# Mutating a minibinder against an Oligella sigma factor

A tryptophan sits in a loop of our target, with a phenylalanine and two tyrosines on nearby helices. The protein is a sigma-70 family RNA polymerase sigma factor from Oligella, possibly just one domain of it, and its partner here is a 79-residue minibinder.

Target sequence: MSYINARLEQWAEYVTKQNLVAIGSRRLRCGGMKLYRQEVEAERLTWVKRTHRAVLSLEPELRDVVQLRYLFAWKLQAICEYYGVVESTVSRRLEKARYLIADYFEEERAEV

Starting binder: SEKARLRAELNPVIAEAKAKIGKARENYPDNKKIQNLAHAIHSLIEQGEVTENPLLLKLTRAELRKIIRELDQLVREAQ

A model of the two together, with the target as the first chain:
């Protein structure tokens, strides 16, 4: 599930415009560097769009917690205080959301 | 109610954002910074259209206004 966390972080950075430029700065090969960067940027955008759809597919309670944690970068303690619950409850909601997002990616791939 | 009031405050900002990304796509189709920002704004609009949580209505409105200002700046620089 760690790669789902990375996908959510990448999605949140894209939506809030954090670090959108940083990925396209490295050149690796002579003669093909513009094409390589374009391919990396296209792949990143594809995954951001997939992650966006997956987040929208979540039931409202899970979607809200994902948005607070990843999009608005709230610490777990702040989320706990807002909902009046302990950290293990928020952690379980986030884990369930990440699991469902992984299922969404598998279902989307099988359909295409 | 608070949800209804916050929805009423968010919806005009969504409408403004939609109009601005529409113009940006039409007027600056080859400007990658503007197009990337327009995509980010569109994603935030879709999230704002489905949220009902009062906290998220407030947070989304603030973020949309911030990103709209950034789009306005890029458009001014492109003129």
């Amino acid at each position: 599930m760690s790669y789902i966390n990375a996908r959510l972080e990448q999605w949140a950075e894209y939506v809030t415009k954090q670090n959108l430029v940083a990925i396209g700065s490295r050149r690796l090969r002579c003669g093909g560097m513009k094409l390589y960067r374009q391919e990396v940027e296209a792949e990143r955008l594809t995954w951001v769009k997939r992650t966006h759809r997956a987040v929208l597919s979540l039931e409202p309670e899970l979607r809200d917690v994902v948005q607070l944690r990843y999009l608005f970068a709230w610490k777990l303690q702040a989320i706990c205080e807002y909902y009046g619950v302990v950290e293990s409850t928020v952690s379980r909601r986030l884990e369930k959301a990440r699991y469902l997002i992984a299922d969404y990616f598998e279902e989307e791939r099988a359909e295409v | 109610s608070e949800k209804a009031r916050l929805r009423a405050e968010l919806n005009p900002v969504i409408a403004e954002a939609k109009a601005k990304i529409g113009k940006a796509r039409e007027n600056y189709p080859d400007n990658k910074k503007i197009q990337n920002l327009a995509h980010a704004i569109h994603s935030l609009i879709e999230q704002g259209e489905v949220t009902e949580n009062p906290l998220l209505l407030k947070l989304t409105r603030a973020e949309l206004r911030k990103i709209i200002r950034e789009l306005d700046q890029l458009v001014r620089e492109a003129q």

Every structure and change in binding below is computed rather than measured. Each variant is compared with its parent, the best design so far, and mutations are always in the binder.

## L56R

Q: What happens when arginine replaces this helix 3 leucine?

A: L56R is predicted to bind much worse. The parent's L56 nestles against target D64, Q67, L68 and F72, while the variant cannot be placed reliably. Despite the nearby aspartate, this spot seems too greasy for a charge.

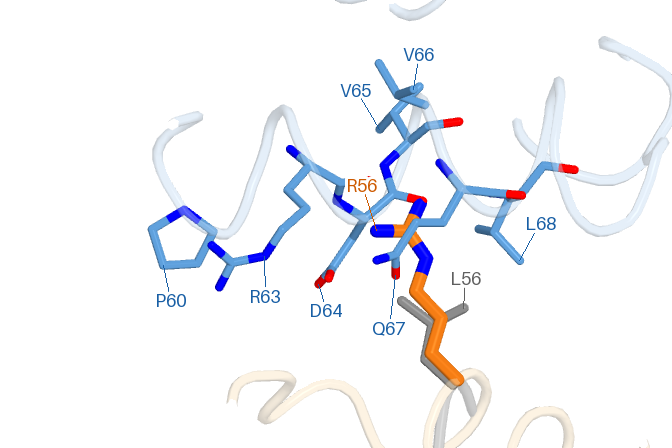
L56R overlaid on the parent's pose, with the old side chain gray, the new one orange and target residues, including D64, Q67 and L68, blue. Only one of the repeated predictions is pictured each time, with dashes for its possible hydrogen bonds; only those that persist from model to model count as bonds in the text.

## L55R and E63Y

Q: How does helix 3 take an arginine and a tyrosine together?

A: Predicted binding is far worse, with no dependable docking. In the parent, L55 contacts target L68, W74 and Y82, and E63 meets target T16. Disrupting the leucine's hydrophobic packing is a plausible cause, but either mutation could contribute.

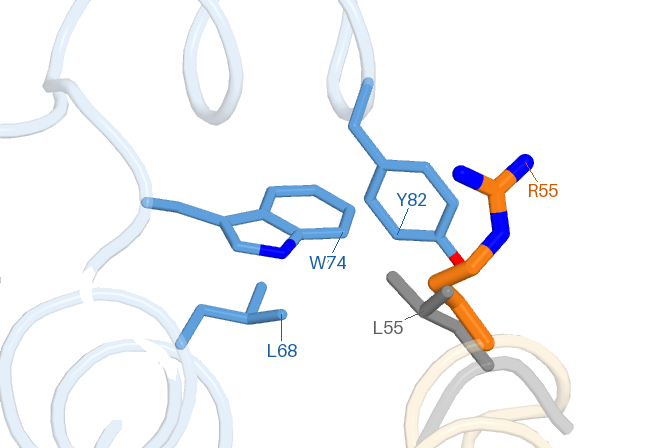
L55R beside target L68, W74 and Y82.

## L59K

Q: Can lysine stand in for leucine in helix 3?

A: L59K is predicted to bind much worse. L59 rests against target F72 and W74, and the variant has no convincing bound arrangement. Those rings probably prefer an uncharged neighbor.

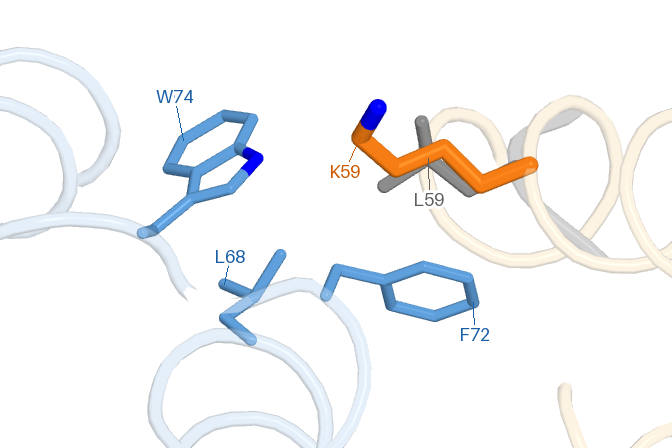
L59K near target L68, F72 and W74.

## H39S and L55M

Q: What about serine in helix 2 with methionine in helix 3?

A: This variant is predicted to bind much better and becomes the parent. S39 only grazes target Y14, where H39 packed, and binder N36 gains a backbone hydrogen bond with that tyrosine. M55 keeps target W74 and Y82 but leaves L68. Flexible methionine may fit the rings well, though neither mutation is tested alone.

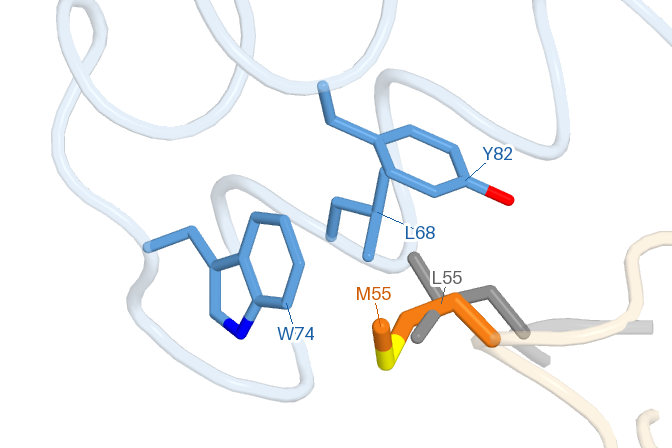
L55M with target L68, W74 and Y82.

## S43N and N53T

Q: Do two polar swaps, in helix 2 and the following loop, matter?

A: The pair is predicted to bind far worse. The parent's S43 touches target H52, and N53 hydrogen-bonds to target Y82 and Y83. With no trustworthy model of the new complex, the cause stays unclear.

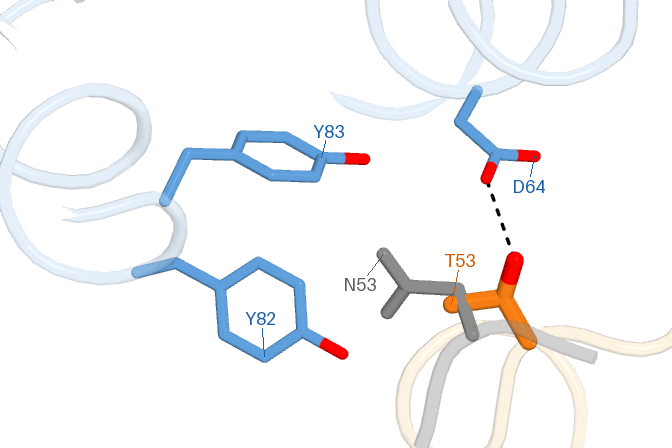
N53T near target D64, Y82 and Y83.

## E46Q and V50Y

Q: What if helix 2 loses a charge and gains a ring?

A: Modelled binding gets much worse. Q46 preserves the hydrogen bond to target H52. Where V50 packed against target R63, Y50 makes a backbone hydrogen bond and leans on target L56. Binder N36 and S43 lose contacts, but these shifts hardly explain so large a drop.

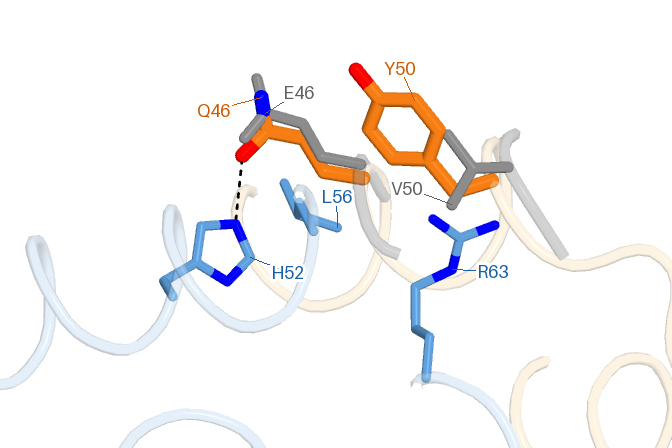
E46Q and V50Y with target H52, L56 and R63.

## A40F and V50Q

Q: How do two larger side chains fare in helix 2?

A: The variant is predicted to bind much worse. In the parent, A40 lies against target Y14 and V15, and V50 against target R63. No reliable placement remains, perhaps because phenylalanine overfills the alanine's space, although V50Q may share the blame.

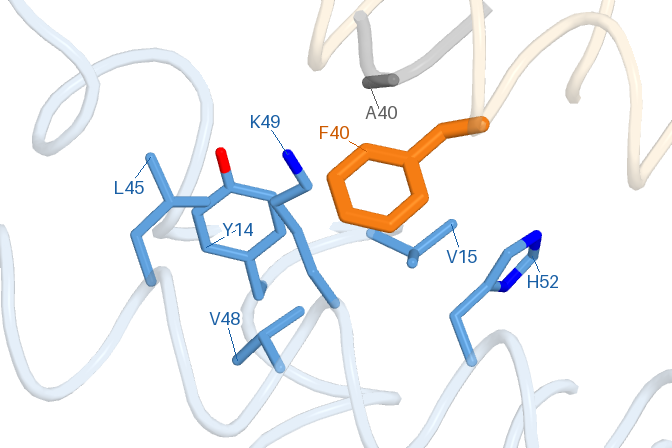
A40F among target residues including Y14, V15 and H52.

## T60F

Q: What does phenylalanine do in place of this helix 3 threonine?

A: T60F is predicted to bind better and is carried forward. Threonine only brushes target F72, whereas F60 packs against target Q67, L71 and F72. The ring likely covers hydrophobic surface that the shorter side chain leaves open.

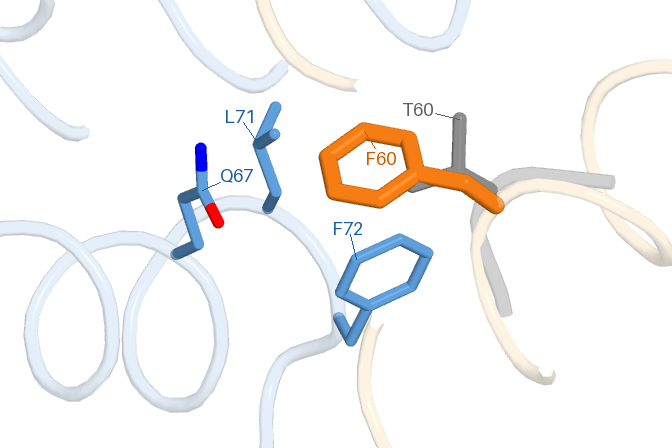
T60F beside target Q67, L71 and F72.

## Q47F and M55K

Q: What follows from phenylalanine in helix 2 plus lysine in helix 3?

A: Much worse binding is predicted. F47 touches more of the target but gives up Q47's hydrogen bond to target Q67. K55 meets target W74 and Y82 as methionine does, now carrying a charge. Either change could outweigh the added packing.

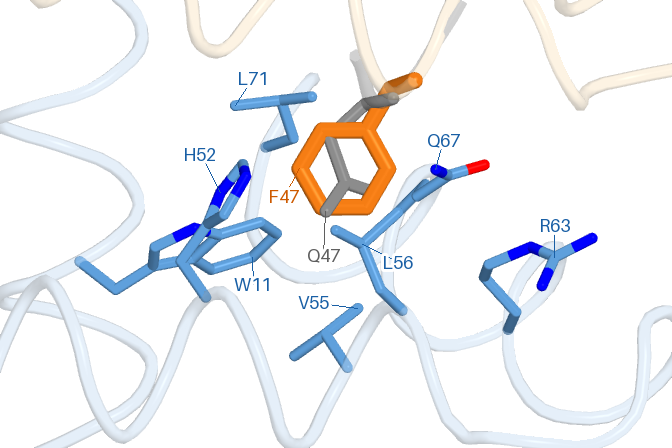
Q47F with target residues including W11, H52 and Q67.

## E70Q

Q: Does removing this helix 3 charge make a difference?

A: E70Q is predicted to bind about as well as the parent, which stays. E70 forms a salt bridge with target K17, while Q70 makes no lasting contact. The bridge apparently adds little, as is common where water competes for the charges.

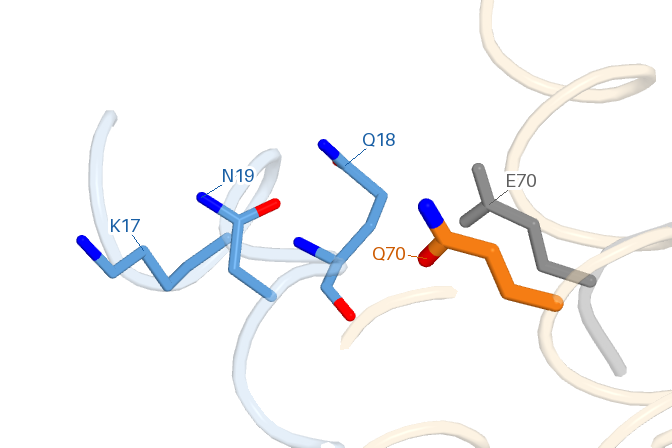
E70Q near target K17, Q18 and N19.

## N53R

Q: How does arginine fare in the binder's loop?

A: N53R leaves predicted binding essentially unchanged and is not kept. It gains a salt bridge with target D64 and retains the hydrogen bond to target Y83, but loses the one to Y82. Gain and loss may cancel.

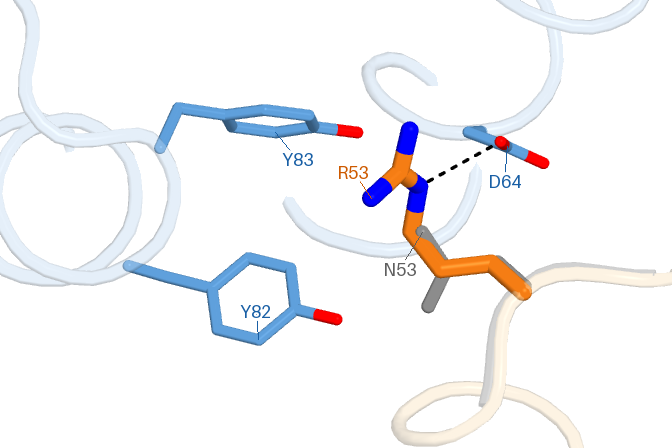
N53R with target D64, Y82 and Y83.

## L56Y and L59Q

Q: Can tyrosine and glutamine replace two helix 3 leucines?

A: This pair is predicted to bind far worse. The leucines together cover target L68, F72 and W74, and without them the binder's placement is uncertain. As with L56R and L59K, added polarity or altered shape probably spoils the fit.

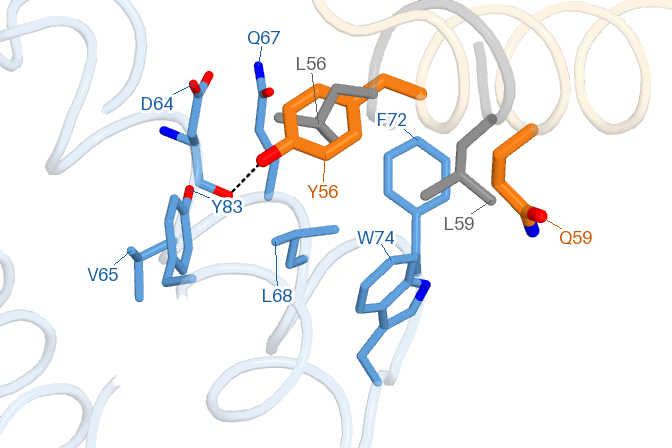
L56Y and L59Q with target residues including L68, F72 and W74.

## L44Y and E70W

Q: What if helices 2 and 3 each gain an aromatic ring?

A: The variant is predicted to bind worse. Y44 keeps the leucine's contact with target V15 and adds T16 and L71. W70 packs against target K17 and L20, without the salt bridge. Since E70Q loses that bridge harmlessly, awkward bulk is the likelier problem.

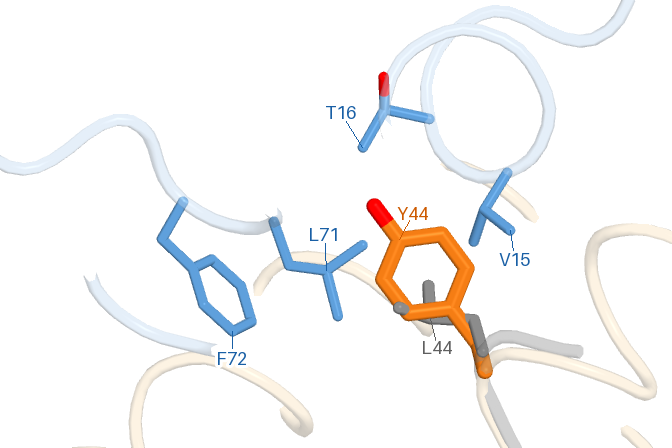
L44Y beside target V15, T16, L71 and F72.

## S39L and I67K

Q: How about leucine in helix 2 with lysine in helix 3?

A: Better binding is predicted, making this the new parent. L39 packs against target Y14, which serine hardly reaches, and binder N36 gains hydrogen bonds to that tyrosine. K67 trades isoleucine's contact with target K17 for packing on T16 and a hydrogen bond to its backbone. Either mutation, or both, could be responsible.

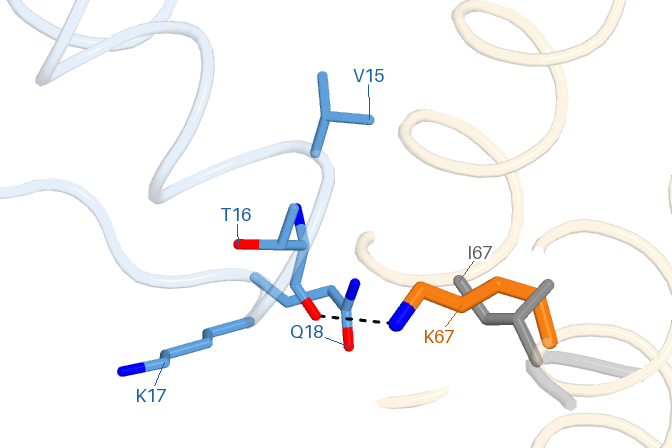
I67K near target V15, T16, K17 and Q18.

## N53M

Q: What happens when the loop asparagine becomes methionine?

A: N53M is predicted to bind about the same, so the parent stands. The hydrogen bonds to target Y82 and Y83 disappear, but methionine lies against both rings and reaches target L68, which may compensate.

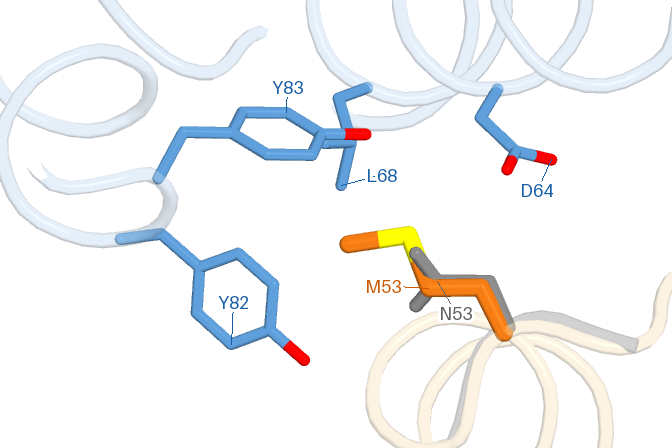
N53M with target D64, L68, Y82 and Y83.

## P54S

Q: Does the proline at the start of helix 3 matter?

A: Predicted binding holds steady with P54S, which is not retained. Proline only skims target Y82 and serine has no stable contact, so there is probably little to lose.

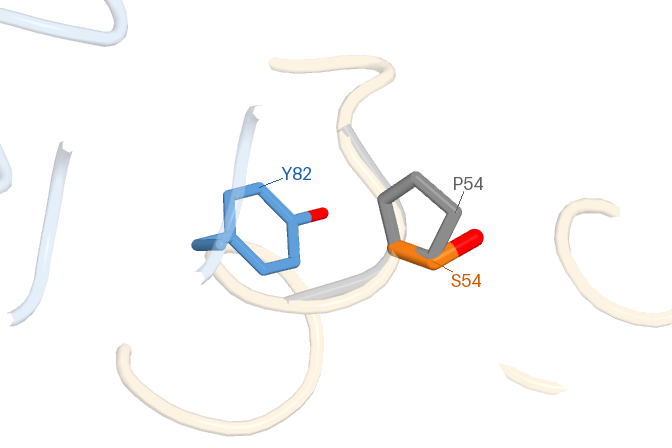
P54S beside target Y82.

## S43I and I68M

Q: What comes of isoleucine in helix 2 alongside methionine in helix 3?

A: The variant is predicted to bind much like the parent, which remains. I43 exchanges serine's hydrogen bond to target H52 for packing against target Y14, V15 and H52, possibly an even trade. Neither I68 nor M68 steadily touches the target.

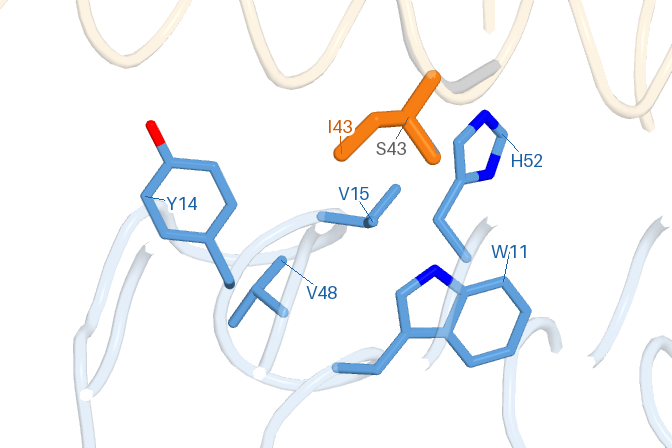
S43I among target residues including Y14, V15 and H52.

## A40G and E46Q

Q: What if helix 2 sheds a methyl group and a charge?

A: No real change in binding is predicted, and the parent is kept. A40 packs against target V15 and Q18, while G40 only brushes target Y14 and V15. Q46 still hydrogen-bonds to target H52, hinting that V50Y was the costly half of the earlier E46Q pair.

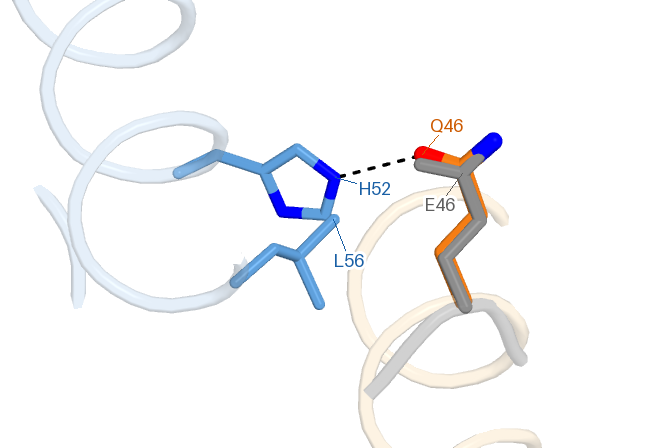
E46Q with target H52 and L56.

## The overall best design

The best design carries H39L, L55M, T60F and I67K, and is predicted to bind much better than the start, with a confidently modelled interface.

Final binder: SEKARLRAELNPVIAEAKAKIGKARENYPDNKKIQNLALAIHSLIEQGEVTENPMLLKLFRAELRKKIRELDQLVREAQ

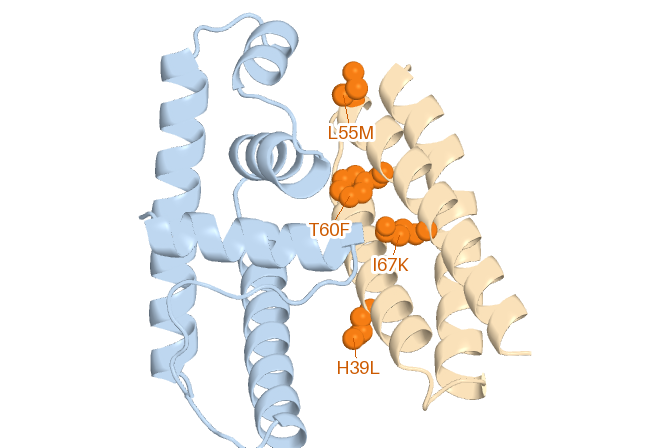
The final complex, with the target pale blue, the binder pale orange and side chains that differ from the start as orange spheres.

## What this target wants

The predictions favor a hydrophobic face on binder helix 3 against target L68, L71, F72, W74 and Y82: leucines at 56 and 59, methionine at 55 and phenylalanine at 60. Farther along, binder K67 reaches the backbone of target T16, though its benefit is seen only alongside L39.

On helix 2, the favored design sets nonpolar L39, A40 and L44 against target Y14 and V15, and hydrogen-bonding side chains at 46 and 47 against target H52. Binder position 53 accepts asparagine, arginine or methionine, and neither P54 nor the charge at 70 appears necessary.

The predictions argue most clearly against positive charge at binder positions 56 and 59. Paired mutations also suggest avoiding it at 55, along with aromatic bulk at 40, 44, 47 and 50, even where a ring adds contacts.